A histidine lodged among methionine and leucine side chains is the most distinctive residue of the site considered here, on a cupin domain-containing protein from Peptoniphilus. The site is built from strands and loops, and mixes hydrophobic residues with asparagines and lysines.

The target sequence is: MKNLDEGKIIDIKSFLDYKEGEITNLELANNDGLKLIMMAFDKETGLKPHAAPGDTLLLALEGKAKILVGDNEFIISEGEEIVLIMGIIHNVTSQGKFKMLLILEKEN

The binder is a nanobody (VHH), which starts as: EVKLVESGGGLVQPGGSLRLSCAASGSIDDFYAMGWYRQTPGKQRDLVADILYGVITDYGDSVKGRFTISRDNTKNTVYLQMNSLKPEDTAVYYCYGKDARGRAYWGQGTQVTVSS

Folding the sequences together gives this model.
């Protein structure tokens, strides 16, 4: 793990700030099998539709986002998760300020 | 048709620097990822660096702290600043991009040689 305080109880969301009109991120782990990133979306920001680069778990840490997965639309809120299989076309659009944890399985 | 065109390779002394550039010809709004791999003879291509969504960077362990990837989204151009070059950085460096559908596009490769 990196970019986090070790050996004490933390609020992981406090380690990444929003930036006006932007999406910010913090890498927490990156090894041969997994990449772990936190992302913070200012209001009215998002990721354009694209294929998931590997099997991915999105975990909402605070706020809400609209997620389009194929033809299906979801609202994800704090404490909820969604799994995106490799290759699935998806986007993420914040509804207000939004933070998420991204767990990406790397291809062999 | 989308093509990736690399530039900036060459010979450099140990401790030196090079900057690689890769420009996409054609529409660039389709690339969510761009980056660099390198290959030495007889080995697989290894990740050097990539940048997702124009913001999320990843680096190979052997280049962390020495190489910096950046992207100019207005020109769909990715750059690799290579500092403190070592002989083990000698390789062919390939630019790549991934479009929204996950299709990979590769450049022709550019030779980087670090020799004392």

All structures and outcomes below are computed, and none rests on a binding measurement. Residues are numbered sequentially along each chain, not by an antibody scheme. Each candidate derives from, and is compared with, the best design so far, called the template. The starting template has no reliably modelled binding mode.

## Candidate 1

Y53F, in CDR2, leaves predicted binding about the same. Phe53, which lacks the tyrosine hydroxyl, settles against the target's Leu47 and His50, but this defined placement brings no clear advantage and is not adopted.

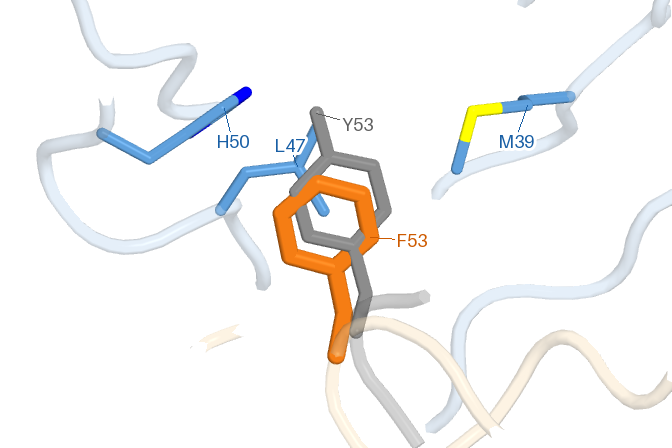
Y53F near Met39, Leu47 and His50, with the old side chain gray, the new one orange and target residues blue. Dashes in these pictures mark polar contacts in a single prediction; the text follows the consensus of the predictions, so the two can differ.

## Candidate 2

Together, Y32L in CDR1, Y53G and I56L in CDR2, and G102W in CDR3 are computed to be unfavorable. Two aromatic rings disappear and one appears elsewhere, but neither design docks convincingly enough to locate the cost.

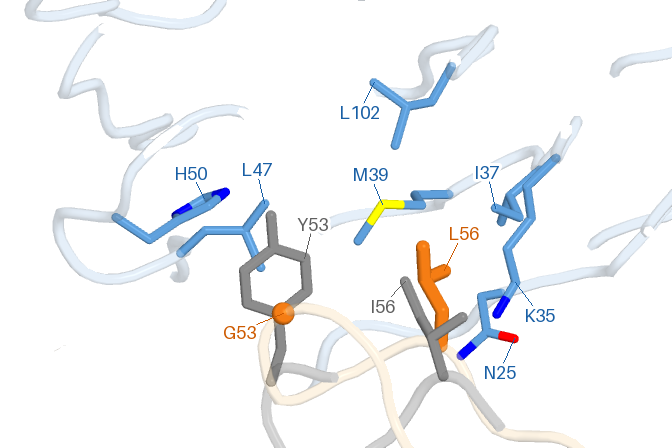
I56L and Y53G with target residues including Asn25, Met39 and His50.

## Candidate 3

With Y53D and I56R, the nanobody is expected to be a weaker binder. Charged side chains may be poor replacements for these largely hydrophobic CDR2 residues, although no dependable contacts support that inference.

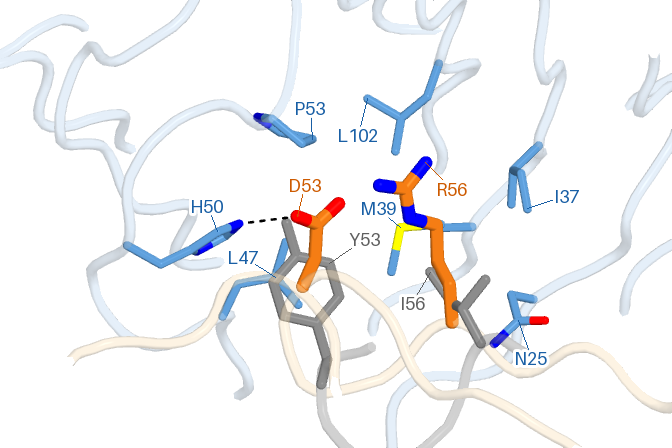
I56R and Y53D near the target's Ile37, Met39, Leu47 and His50.

## Candidate 4

The pair Y32F and I56Y is computed to be unfavorable. CDR1 loses a hydroxyl and CDR2 gains a bulky ring, but the binding mode remains unresolved and the decline unexplained.

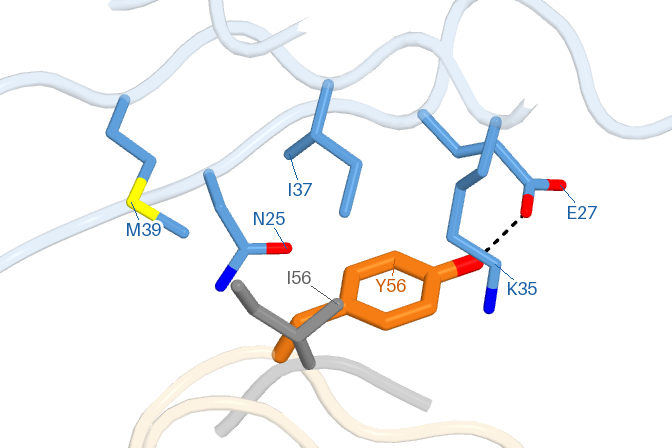
I56Y beside the target's Asn25, Glu27, Lys35, Ile37 and Met39.

## Candidate 5

Y53W is computed to be roughly neutral. The larger ring does not by itself establish a credible placement on the target, and the starting design remains the template.

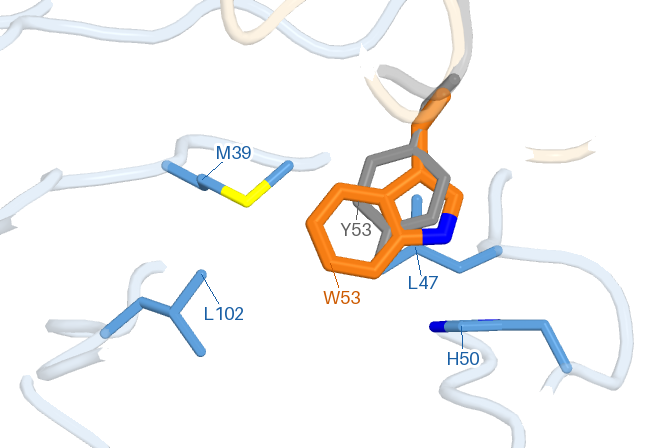
Y53W with the target's Met39, Leu47, His50 and Leu102.

## Candidate 6

Combining Y53W, I56V and G102N gives what is expected to be a stronger binder, and this becomes the template. A defined interface now emerges. Trp53 lies against the target's Met39, Leu47, His50 and Leu102 and hydrogen-bonds to His50, a setting suited to an indole's broad face and polar NH. Val56 rests on the target's Asn25 and Met39, while Asn102 only grazes its Ala51, Ala52 and Pro53. Since Y53W alone is neutral, the gain appears to need at least one companion substitution.

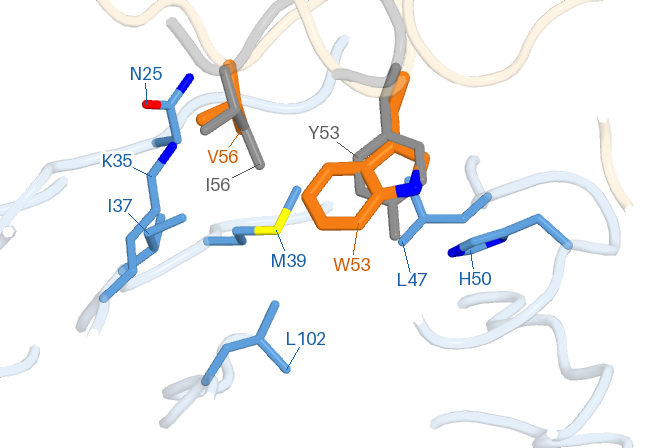
Y53W and I56V among target residues including Asn25, Met39, Leu47, His50 and Leu102.

## Candidate 7

D30Y, in CDR1, makes little difference to predicted binding and is set aside. Asp30 forms a salt bridge with the target's Lys48, whereas Tyr30 finds no lasting partner here. The salt bridge therefore seems dispensable, as solvent-exposed ion pairs often are.

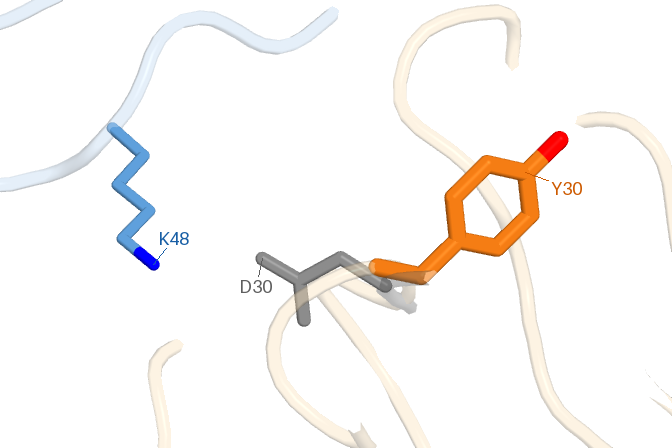
D30Y beside the target's Lys48.

## Candidate 8

V56M with the reversion N102G is computed to be unfavorable. It replaces the valine resting on the target's Asn25 and Met39 and the asparagine near its Ala51, and the binding mode becomes uncertain. Methionine may fit less well than compact valine, or glycine may loosen CDR3.

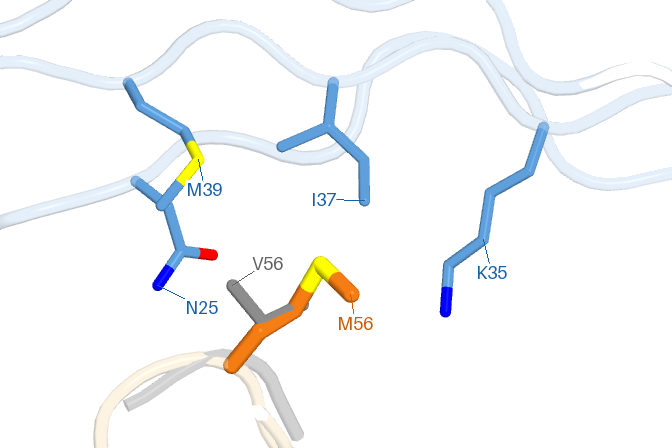
V56M near the target's Asn25, Lys35, Ile37 and Met39.

## Candidate 9

A weaker binder is expected from D30E, Y32F, V56S and A100E. In the template, Tyr32 and CDR3's Ala100 both lean on the target's His50, and Ala100 makes a backbone-to-backbone hydrogen bond with its Ala51. Glutamate may be awkward at such close quarters, and serine offers less nonpolar surface than Val56, but the candidate has no reliable geometry to test either idea.

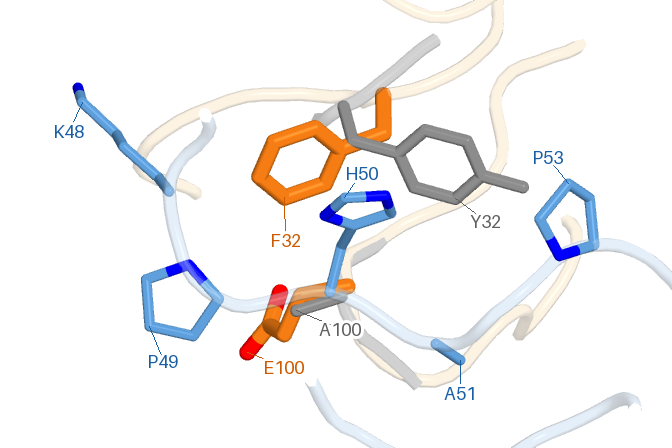
A100E and Y32F with the target's Lys48, Pro49, His50, Ala51 and Pro53.

## Candidate 10

The single CDR2 substitution D58H is computed to be unfavorable. Asp58 hydrogen-bonds to the target's Asn30 and forms a salt bridge with its Lys35; with histidine, the complex is no longer well defined. The carboxylate's interactions apparently outweigh any repulsion from the target's nearby Glu27.

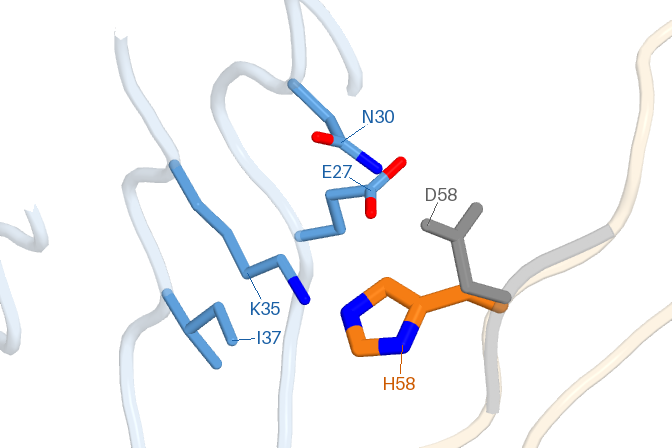
D58H near the target's Glu27, Asn30, Lys35 and Ile37.

## Candidate 11

D29S with D30Y is computed to be favorable, and both enter the template. Tyr30 trades the salt bridge for packing against the target's Lys48, whose long aliphatic stem can support a ring. The binder's Tyr32 also gains contact with target Pro53, and Asn102 closes onto target Ala51. Because D30Y alone is neutral, D29S appears to matter. Position 29 has no persistent target contact in either form, so it may act through loop shape or charge.

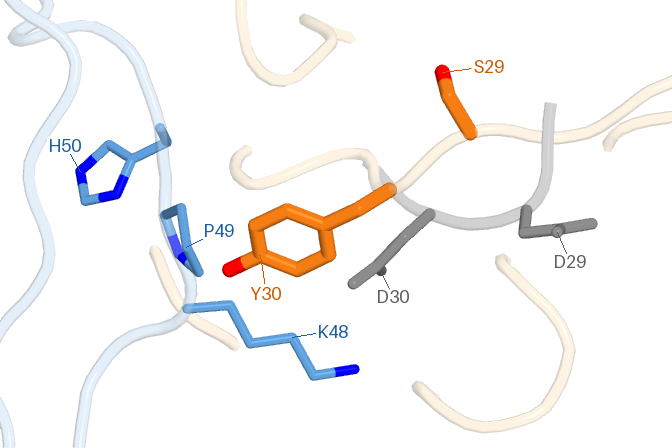
D30Y and D29S with the target's Lys48, Pro49 and His50.

## Candidate 12

The nanobody carrying A33L, in CDR1, is expected to be a stronger binder and becomes the template. Neither alanine nor leucine engages the target consistently, so contacts do not explain the gain. Improved packing within the nanobody is one possibility.

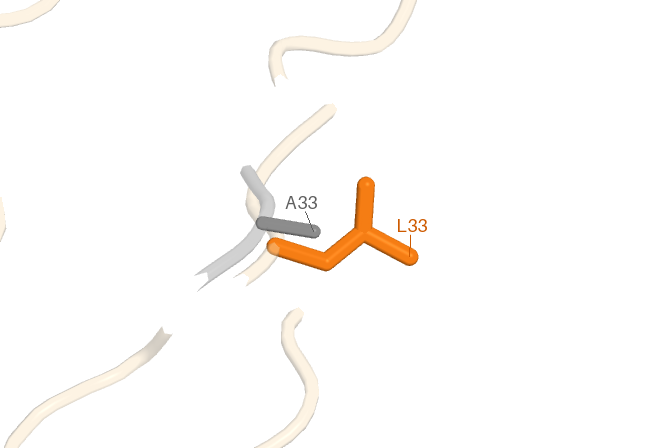
A33L, with no target residue close enough to be drawn.

## Candidate 13

Y32D, L52I, K98S and N102D are together computed to be strongly unfavorable, and leave no credible docking. Carboxylates replace Tyr32, which covers the target's His50 and Pro53, and Asn102, which meets its Ala51; burying charge there is plausibly costly. Leu52 in CDR2 merely brushes target Leu104 and Lys98 in CDR3 has no regular target partner, but either could support its loop.

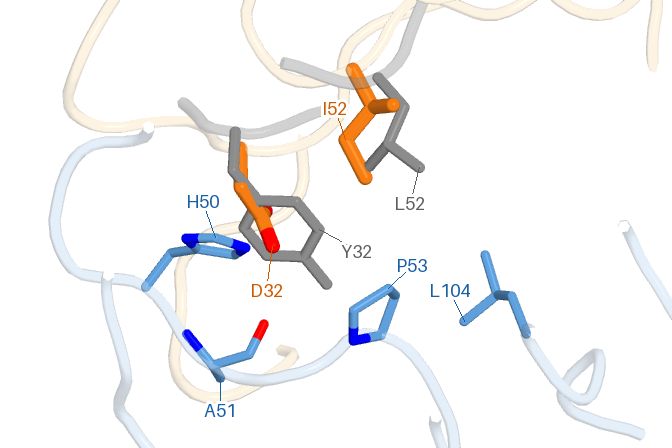
Y32D and L52I, laid onto the template's pose, near the target's His50, Ala51, Pro53 and Leu104.

## Candidate 14

A much weaker binder is expected with Y30D, L52N and K98I. The reversion removes a ring that in this template contacts the target's Lys48 and His50, and the placement becomes unreliable. Binder positions 52 and 98 change here as in candidate 13, so they may matter more than their sparse contacts suggest, though neither is tested alone.

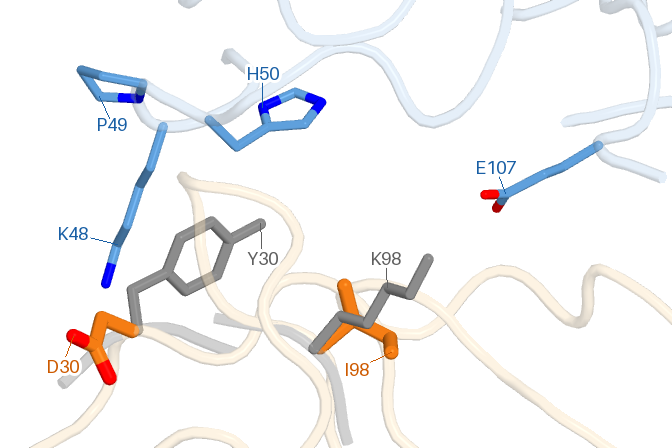
Y30D and K98I, laid onto the template's pose, with the target's Lys48, Pro49, His50 and Glu107.

## Candidate 15

The set T57I, D58E, R101W and A104E is computed to be favorable and is carried forward whole. Glu58 keeps the hydrogen bond to target Asn30 and the salt bridge to target Lys35, consistent with a preference for an acid there. Ile57 loses threonine's marginal contact with the target's Glu27 and Lys35. In CDR3, Trp101 skims target Ala51, as arginine does, and also Ile89, while position 104 stays unengaged. These small differences do not identify the source of the gain.

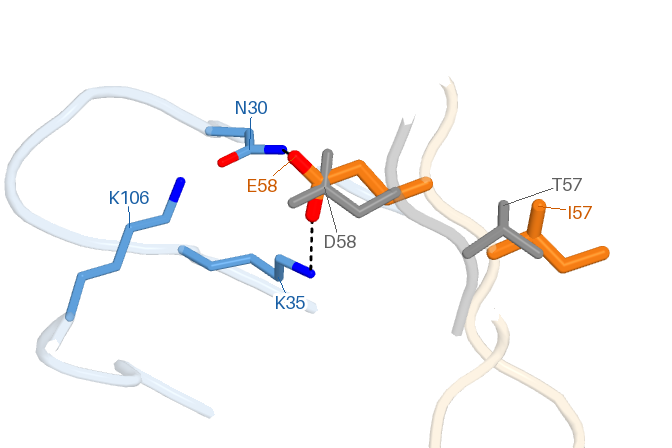
D58E and T57I near the target's Asn30, Lys35 and Lys106.

## Candidate 16

With V55T, V56Q, A100Y and W101F, the design is expected to be a far weaker binder. In the template, Val55 of CDR2 contacts target Ile23 and hydrogen-bonds through its backbone to Asn25, while Val56 sits on the target's Asn25, Ile37 and Met39. Polar replacements may suit these largely hydrophobic strands poorly, and tyrosine may crowd Ala100's place beside target His50. Trp101 has little contact to lose. The candidate has no trustworthy geometry to distinguish these effects.

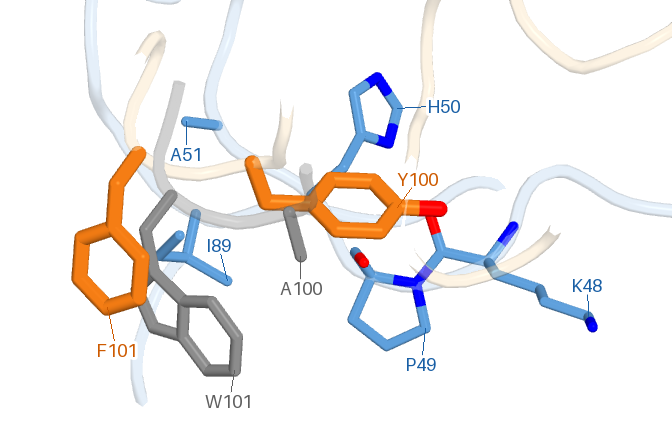
A100Y and W101F, laid onto the template's pose, with target residues including His50, Ala51 and Ile89.

## Candidate 17

Y32T, W53E and A100V are jointly computed to be highly unfavorable, and the binding mode is lost. Two rings that contact the target's His50 disappear, and a charge replaces the indole beside its Met39, Leu47 and Leu102. Valine may also hinder the backbone's approach to target Ala51. Any of the three could contribute.

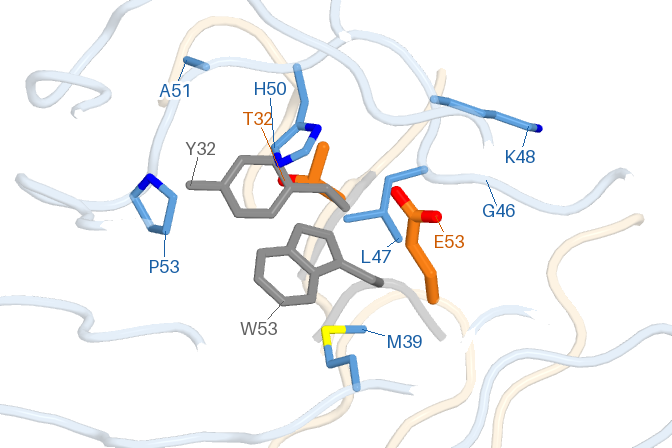
W53E and Y32T, laid onto the template's pose, near target residues including Met39, Leu47, His50 and Pro53.

## The resulting design and the target's preferences

Candidate 15 is the best design overall, carrying D29S, D30Y, A33L, Y53W, I56V, T57I, D58E, R101W, G102N and A104E. It is expected to be a far stronger binder than the starting nanobody, although its interface is modelled with only moderate confidence.

Its sequence is: EVKLVESGGGLVQPGGSLRLSCAASGSISYFYLMGWYRQTPGKQRDLVADILWGVVIEYGDSVKGRFTISRDNTKNTVYLQMNSLKPEDTAVYYCYGKDAWNREYWGQGTQVTVSS

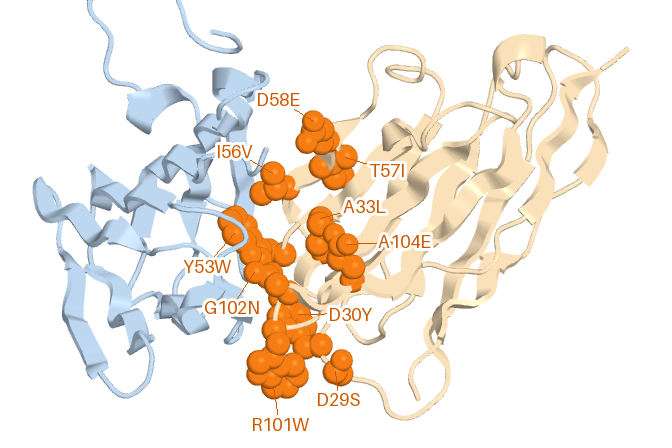
The whole final complex, with the target pale blue, the binder pale orange and side chains that differ from the start as orange spheres.

The predictions favor a binder that surrounds the target's His50 with a tryptophan at 53 reaching the adjacent hydrophobic patch, a tyrosine at 32 extending to Pro53, and a small residue at 100 whose backbone pairs with Ala51. Nearby, the binder's Tyr30 lies against target Lys48, and its Asn102 hydrogen-bonds to the backbone of target Ala52. Compact valines at 55 and 56 suit the target's Ile23, Ile37 and Met39, and an acid at 58 complements its Asn30 and Lys35. The binder's Ser29 and Leu33 appear to help indirectly, while framework Lys64 remains close to the target's Lys2, a possible repulsion left untested.

The predictions disfavor losing the acid at 58. On the less direct evidence of combined substitutions, they also argue against acids at 32, 53, 100 or 102, larger or polar residues at 56, bulk at 100, and replacement of the binder's Leu52 and Lys98.